The binder covered a largely helical face of a STAS domain-containing protein from Chromobacteriaceae. This surface was mostly hydrophobic, with a few polar side chains set into it and a leucine-rich loop along one side. The binder was a nanobody (VHH) of 121 residues. All structures and binding effects described here were computed, with a model scoring each interface, and none was measured.

Target sequence: MARARKKSDAQHSAPAALSTTPFQLTLSGEQTIYQAAELHQQLTEALGKHTAIQLELSCVSELDCAIAQVLIWLRGEAGARGVALEFIAPSQPVQDFIRLIGLQPLLPLEELAHGS

Starting nanobody: QVQLVESGGGSVQAGGSLRLSCAASGVTGRIVFMGWFRQAPGKQREFVAAILVRNGEPYYADSVKGRFTITRDNAKNTMYLQMDSLKPEDTAVYYCNALLLDSSGEPGSYWGQGTQVTVSS

A model of the two together, with the target as the first chain:
Amino acid sequence: MARARKKSDAQHSAPAALSTTPFQLTLSGEQTIYQAAELHQQLTEALGKHTAIQLELSCVSELDCAIAQVLIWLRGEAGARGVALEFIAPSQPVQDFIRLIGLQPLLPLEELAHGS
Amino acid sequence: QVQLVESGGGSVQAGGSLRLSCAASGVTGRIVFMGWFRQAPGKQREFVAAILVRNGEPYYADSVKGRFTITRDNAKNTMYLQMDSLKPEDTAVYYCNALLLDSSGEPGSYWGQGTQVTVSS
């Protein structure tokens, strides 16, 4: 039979305590596929280090499907990990894109306006 | 190389049914989101339905809720859209779309080339 061999991976460390200070990130300008990898990386780090994330969207001038999908991914990850997530002050371009393309079932405008 | 290939489009009379498939190949990481969008002539591309792969939850545009059903075969990286009670307003090119994370954890958004659905009255 296979015996567990995890007693000494030697690199295990205690999980870092999660910060109770919200991770705050302001997005501005064009938020499109060209920004997706960096945004995803920042949010992945934040999900591992904080109990709350606040994403400020009031200065976003353009949104595309790729960034919308990253935000949808963030909602799912935050929910699964118990991280509080708030989208703050979505700009009119953000709201218009979500409404026009019909993504409200995955990014509800009322939750975006009041935070999640 | 990631590819999304749609199939199952065609012509049907109002009230009929069609089933679309989208097969993802070349995936080296994991799929986070798979969904369908559609675009009618002269209109913007709009969301139809999607599955969040983490928990398998389906989501639908209001205009198709109750008539369309999205499902996924995890073993084959294939998504299906069962379209029942079709209306002329459902006429559009239907595009498969996916958000994937590669082996480094970097996101990529991918689109198929589209499949035509035509519903005649």

Residues are numbered sequentially along each chain, without an antibody numbering scheme.

In the starting design, the nanobody's framework residues F37, Q44, F47 and W111 covered the target's C65 and the stretch from L100 to L106, and F47 made a backbone hydrogen bond with the target's I101. CDR1 and CDR2 reached the target's I72, W73, E77, A80 and L106, while CDR3 lay across its A36, A37, H40, A66 and Q69. Each step changed the running best, initially this design, and was compared with it.

The first step combined F33W in CDR1 with L52F in CDR2, and the variant ranked far lower. The nanobody's F33 and L52 had both rested on the target's I72, with L52 also reaching L106. The model could not place the variant with confidence. Enlarging two side chains that shared a hydrophobic patch may have crowded it, though neither change could be blamed individually.

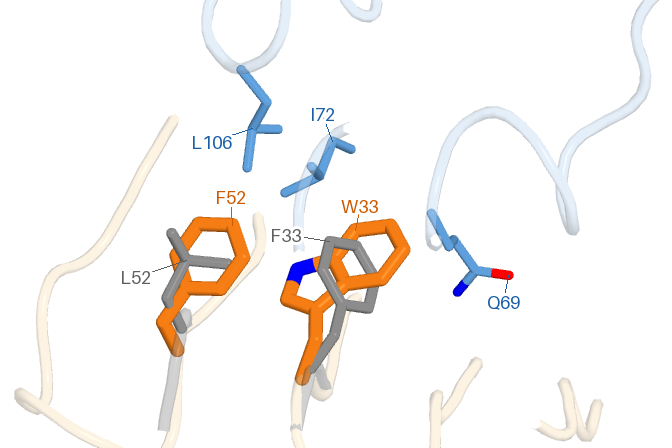
F33W and L52F overlaid on the earlier pose near Q69, I72 and L106, with old side chains in gray, new ones in orange and target residues in blue. Each close-up shows one of several predicted models, with close polar atoms joined by dashes; a bond that most other predictions lack is treated as absent in the text.

The next step paired L52I with L99Q in CDR3, and was far inferior by the score. Isoleucine kept the hydrophobic character that had met the target's I72 and L106, but branches closer to the backbone. Glutamine put a polar amide where leucine had leaned on the target's Q69. No reliable binding mode emerged to show which mattered.

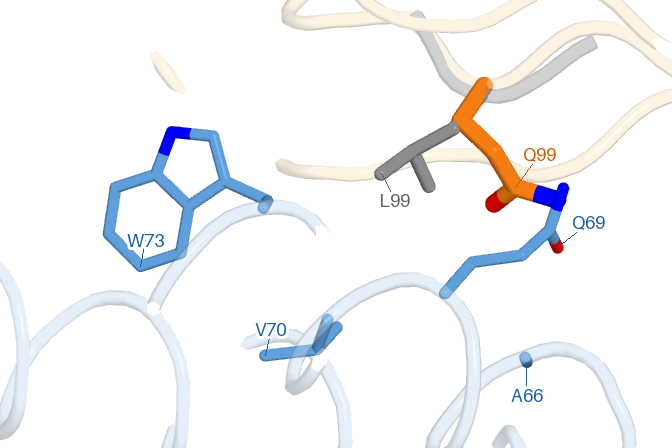
L99Q superimposed on the earlier pose, with the target's A66, Q69, V70 and W73.

With F33K and P107I, the modelled interaction got much weaker, and the nanobody's placement became uncertain. Lysine brought a charge to the hydrophobic contact with the target's I72. In CDR3, P107 had fitted against the target's A36, A37 and H40, and replacing its rigid ring could have loosened the loop.

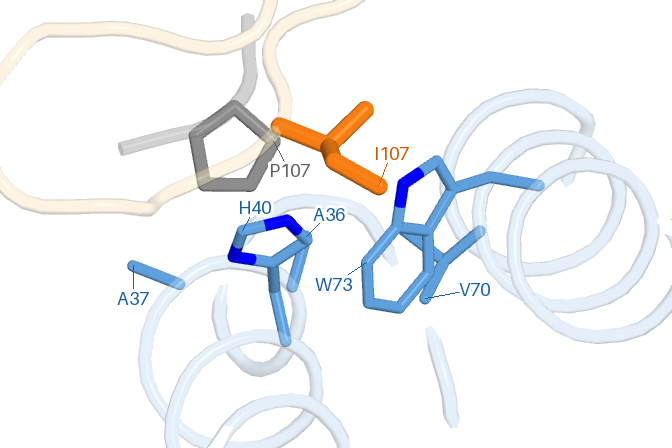
P107I laid onto the earlier pose beside the target's A36, A37, H40, V70 and W73.

L52E together with L101F in CDR3 ranked far lower. The nanobody's L101 had touched the target's H40, but no new contacts could be trusted. A carboxylate at position 52 would be costly to bury against the target's I72 and L106, although this pair alone could not establish the cause.

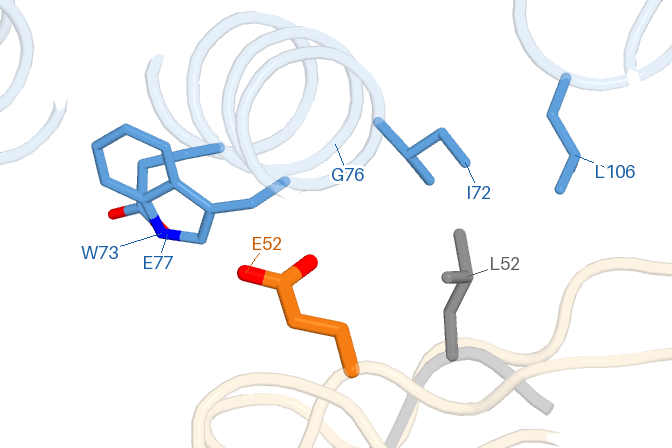
L52E with the target's I72, W73, G76, E77 and L106.

N97M, a single change in CDR3, made the modelled interaction much weaker. Asparagine had formed a hydrogen bond with the target's Q69, which the longer, nonpolar methionine was ill suited to replace. The model no longer settled on a convincing complex, suggesting that this small polar contact helped locate the loop.

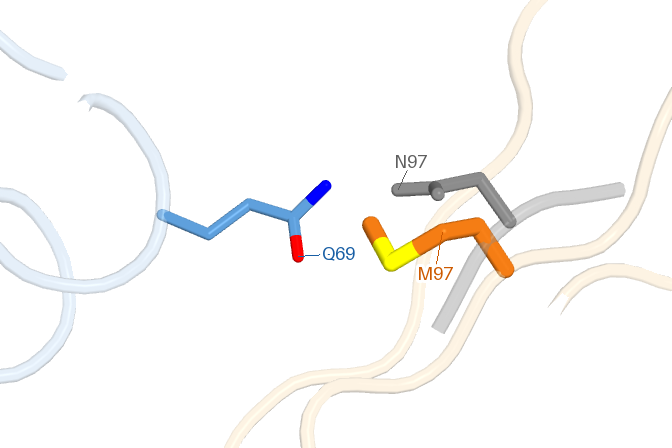
N97M beside the target's Q69.

L101F was then tried alone, and proved inferior by the score. The ring touched the target's H40, as leucine had, but other CDR3 contacts shifted. The nanobody's P107 left H40 and picked up I33, while its S109 lost both the contact with A66 and the hydrogen bond to Q69. In this setting, the larger residue seemed to disturb the loop without finding a new partner.

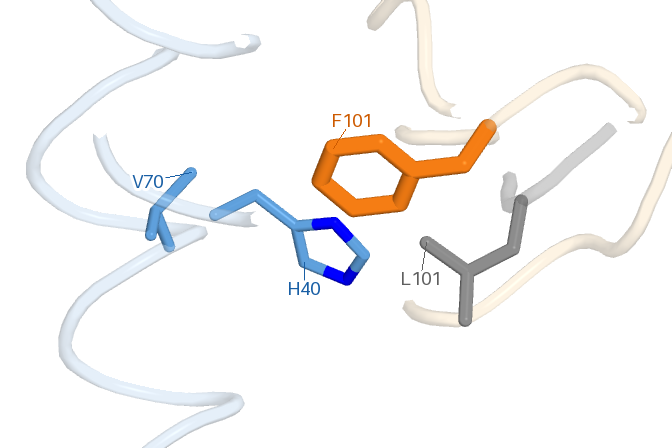
L101F with the target's H40 and V70.

When L99F and L101F were made together, the modelled interaction got much stronger. The nanobody's F99 kept the contact with the target's Q69 and extended to V70. Its F101 now lay against W73 as well as H40, although P107 again lost touch with H40. The rings appeared to cover this hydrophobic and aromatic patch more fully than the leucines had.

Since L101F alone had ranked lower, adding L99F made the difference, but whether L99F would have sufficed by itself was not tested. A change that costs something in one background can still belong to a favorable pair. This variant became the running best, and both phenylalanines were carried forward.

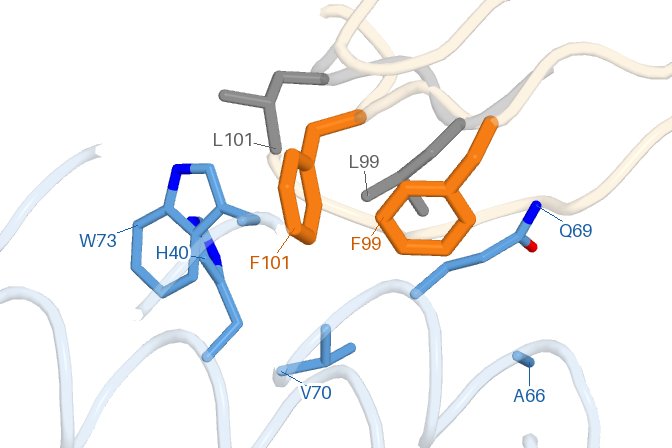
L99F and L101F with the target's H40, A66, Q69, V70 and W73.

On that background, N97E ranked far lower. Glutamate only grazed the target's Q69, where asparagine had made a hydrogen bond. The nanobody's A50 and F101 gained contacts with the target's L106 and V70, but its R54 came near the like-charged R81. The framework also let go: F37 and F47 lost their interactions with the target's I101, and Q44 left L100. Together with N97M, this suggested that the position needed a short, neutral hydrogen-bonding side chain.

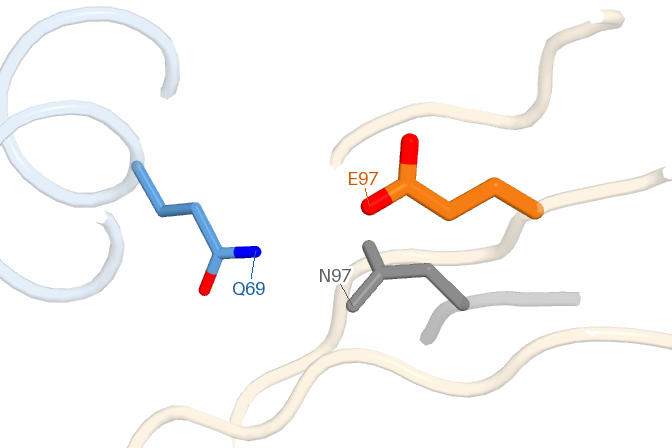
N97E beside the target's Q69.

F99Q with F101G was far inferior by the score. These changes removed the rings covering the target's Q69, V70, H40 and W73, leaving a polar amide at one position and no side chain at the other. The model found no dependable placement, as might be expected from stripping away so much nonpolar surface.

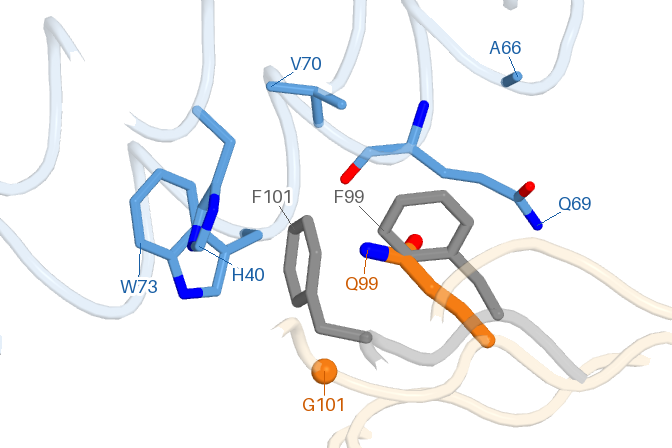
F99Q and F101G overlaid on the earlier pose, with the target's H40, A66, Q69, V70 and W73.

The combination of F99S and F101Y also ranked far lower, with the binding mode left unresolved. Tyrosine preserved a ring for the target's H40 and W73 while adding a hydroxyl, and serine gave up most of the bulk that had met Q69 and V70. Serine was the more drastic change, but the effects were not separated.

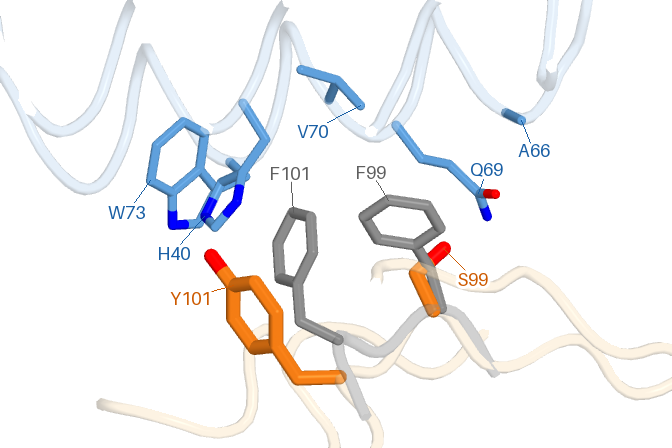
F101Y and F99S superimposed on the earlier pose near the target's H40, A66, Q69, V70 and W73.

Y59F removed a hydroxyl from CDR2, and the modelled interaction got weaker. Phenylalanine kept tyrosine's contact with the target's L106 and added one with P105. The contacts did not explain the decline, a reminder that touching more residues need not improve a design.

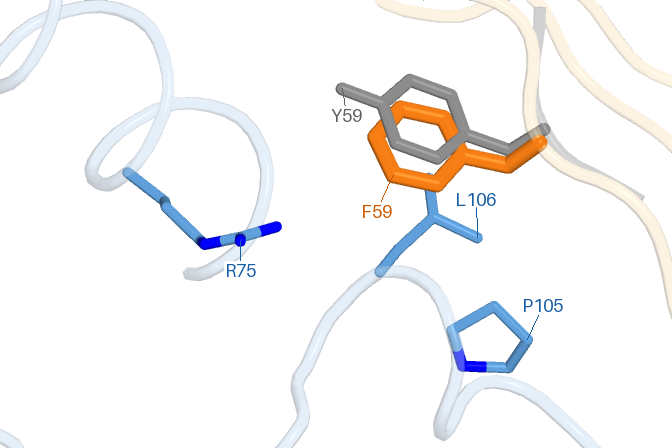
Y59F with the target's R75, P105 and L106.

S109R in CDR3 was far inferior by the score. Serine had hydrogen-bonded to the target's Q69, whereas arginine reached the backbone of its I101, and the nanobody shifted. Its A50 and Y59 met the target's L106 and R75, but R54 approached the positive R81, and the framework interactions with L100 and I101 disappeared. The long, charged side chain apparently could not fit the original arrangement.

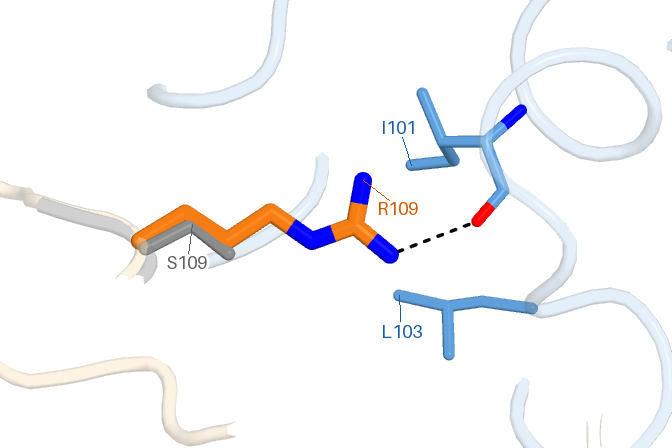
S109R near the target's I101 and L103, with the old binder laid onto the new pose.

F33W, this time by itself, ranked far lower. In the running best, the nanobody's F33 touched the target's I72 and L106. Tryptophan kept L106 and reached Q69 and L103, but lost I72. The larger ring probably had to sit differently, so being aromatic was not enough at this position.

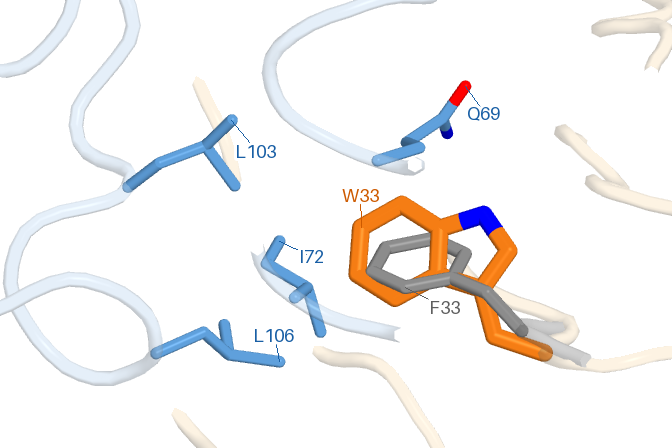
F33W among the target's Q69, I72, L103 and L106.

For Y59W with F99M, the modelled interaction got much weaker. A bulkier ring replaced the tyrosine on the target's L106, and a flexible chain replaced the flat ring on Q69 and V70. Both remained largely hydrophobic, so shape may have been at issue, but the predicted complex was too uncertain to say more.

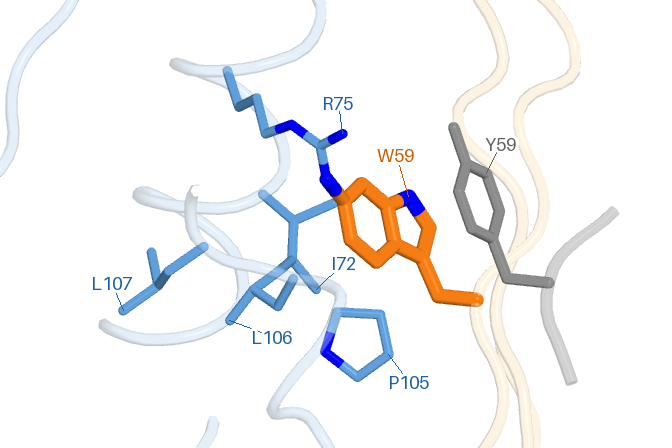
Y59W with the target's I72, R75, P105, L106 and L107.

The single change F101Q was far inferior by the score. Glutamine still touched the target's H40 and even formed a hydrogen bond with it, while the nanobody's E106 gained a contact with A37. However, the contact with the target's W73 was gone. The new hydrogen bond seemed a poor exchange for a ring lying against tryptophan.

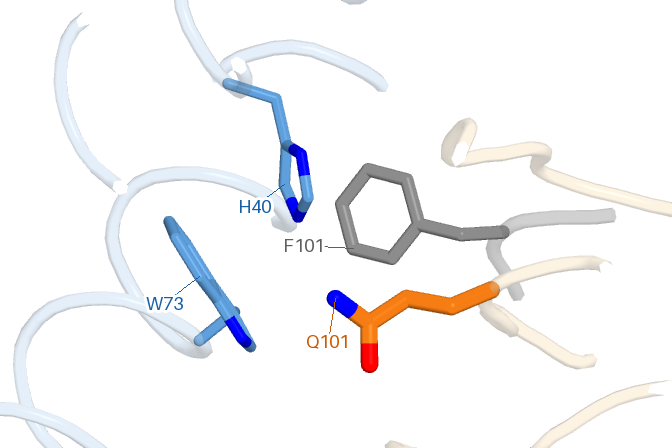
F101Q with the target's H40 and W73.

R54K in CDR2, combined with F99S, ranked far lower. Lysine preserved arginine's salt bridge to the target's E77 and its contact with A80, and also touched G76. Serine stayed on the target's Q69 but no longer reached V70. The nanobody's V32, A50 and F101 gained contacts with I72, L106 and V70, respectively, while its framework again lost the target's L100 and I101. The surviving salt bridge made F99S the likelier cause, though neither change was tested alone.

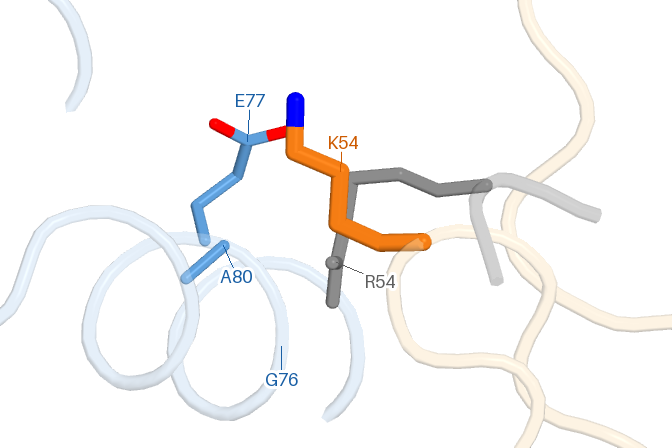
R54K beside the target's G76, E77 and A80.

F33P and E106Y together made the modelled interaction much weaker, and left no credible docked arrangement. Proline removed the ring that had met the target's I72 and L106, and may have distorted CDR1. The nanobody's E106, in CDR3, had only brushed the target's A37, so there was little basis for judging tyrosine there.

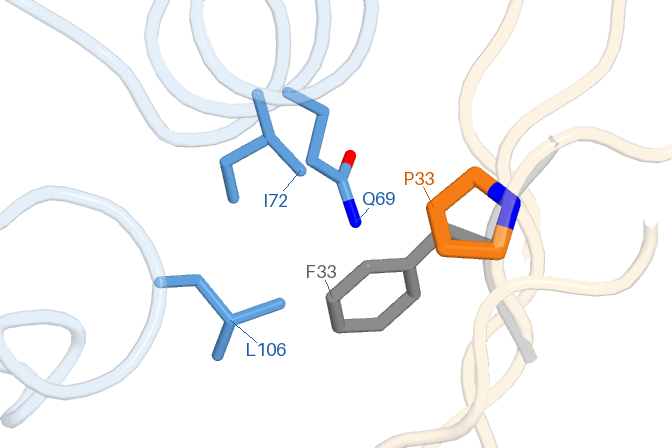
F33P overlaid on the earlier pose, with the target's Q69, I72 and L106.

Pairing F101K with E106Y also gave a design far inferior by the score. Lysine put a flexible, charged chain where a ring had rested on the target's H40 and W73, and tyrosine again added bulk near A37. The model could not position the nanobody reliably. Loss of the ring was a plausible cause, but E106Y could have contributed.

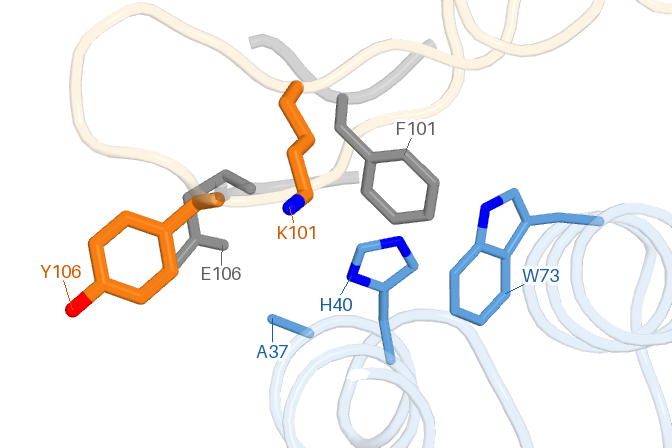
F101K and E106Y with the target's A37, H40 and W73.

With V32D in CDR1, the modelled interaction got stronger. Aspartate lay against the target's W73, as valine had, and the nanobody's P107 regained its contact with H40. No hydrogen bond or salt bridge appeared for the carboxylate, so the local contacts left the gain unexplained, although a subtle settling of the loops was possible. This variant became the running best.

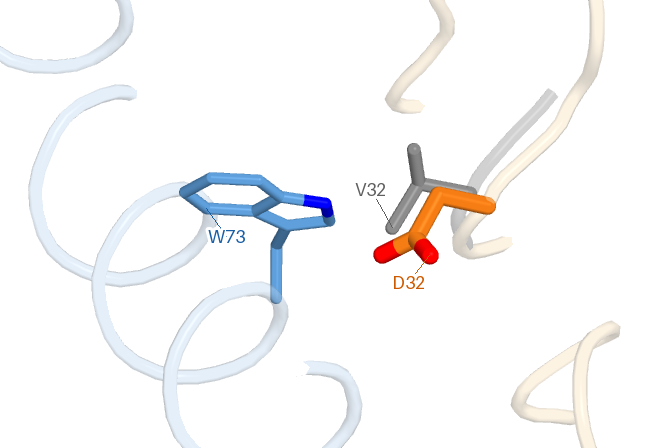
V32D beside the target's W73.

That design, carrying V32D, L99F and L101F, was the best overall. It ranked far higher than the start, and its interface was predicted with confidence.

Final nanobody: QVQLVESGGGSVQAGGSLRLSCAASGVTGRIDFMGWFRQAPGKQREFVAAILVRNGEPYYADSVKGRFTITRDNAKNTMYLQMDSLKPEDTAVYYCNAFLFDSSGEPGSYWGQGTQVTVSS

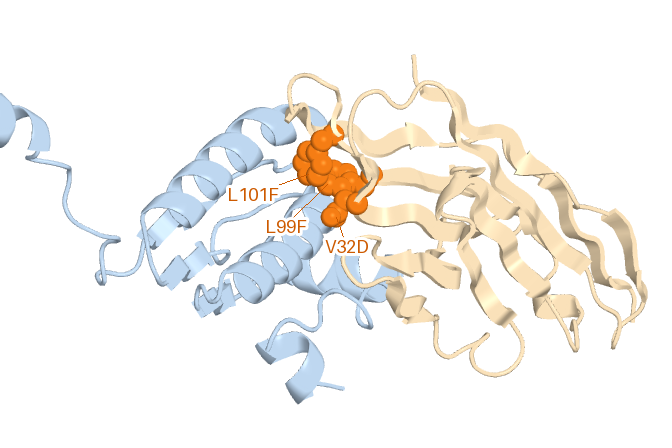
The whole final complex, with the target in pale blue, the nanobody in pale orange and the side chains that differ from the start as orange spheres.

For this target, the predictions favored phenylalanines at nanobody positions 99 and 101 together, covering the target's Q69, V70, H40 and W73. Around them, they favored the small, neutral N97 and S109 as hydrogen-bond partners for Q69. Near the target's I72 and L106, phenylalanine was preferred to tryptophan at position 33, and tyrosine to phenylalanine at 59, while aspartate was preferred to valine at 32, beside W73. The nanobody's hydrophobic L52, rigid P107 and salt-bridging R54 also stayed in the interface, though they were only ever changed in pairs.

The predictions argued against long or charged residues at 97 and 109, and against trading the rings at 99 and 101 for small or polar side chains. They also favored keeping the framework's F37, Q44 and F47 seated on the target's L100 and I101, since every variant seen to lose that seating ranked far lower, whatever contacts it gained elsewhere.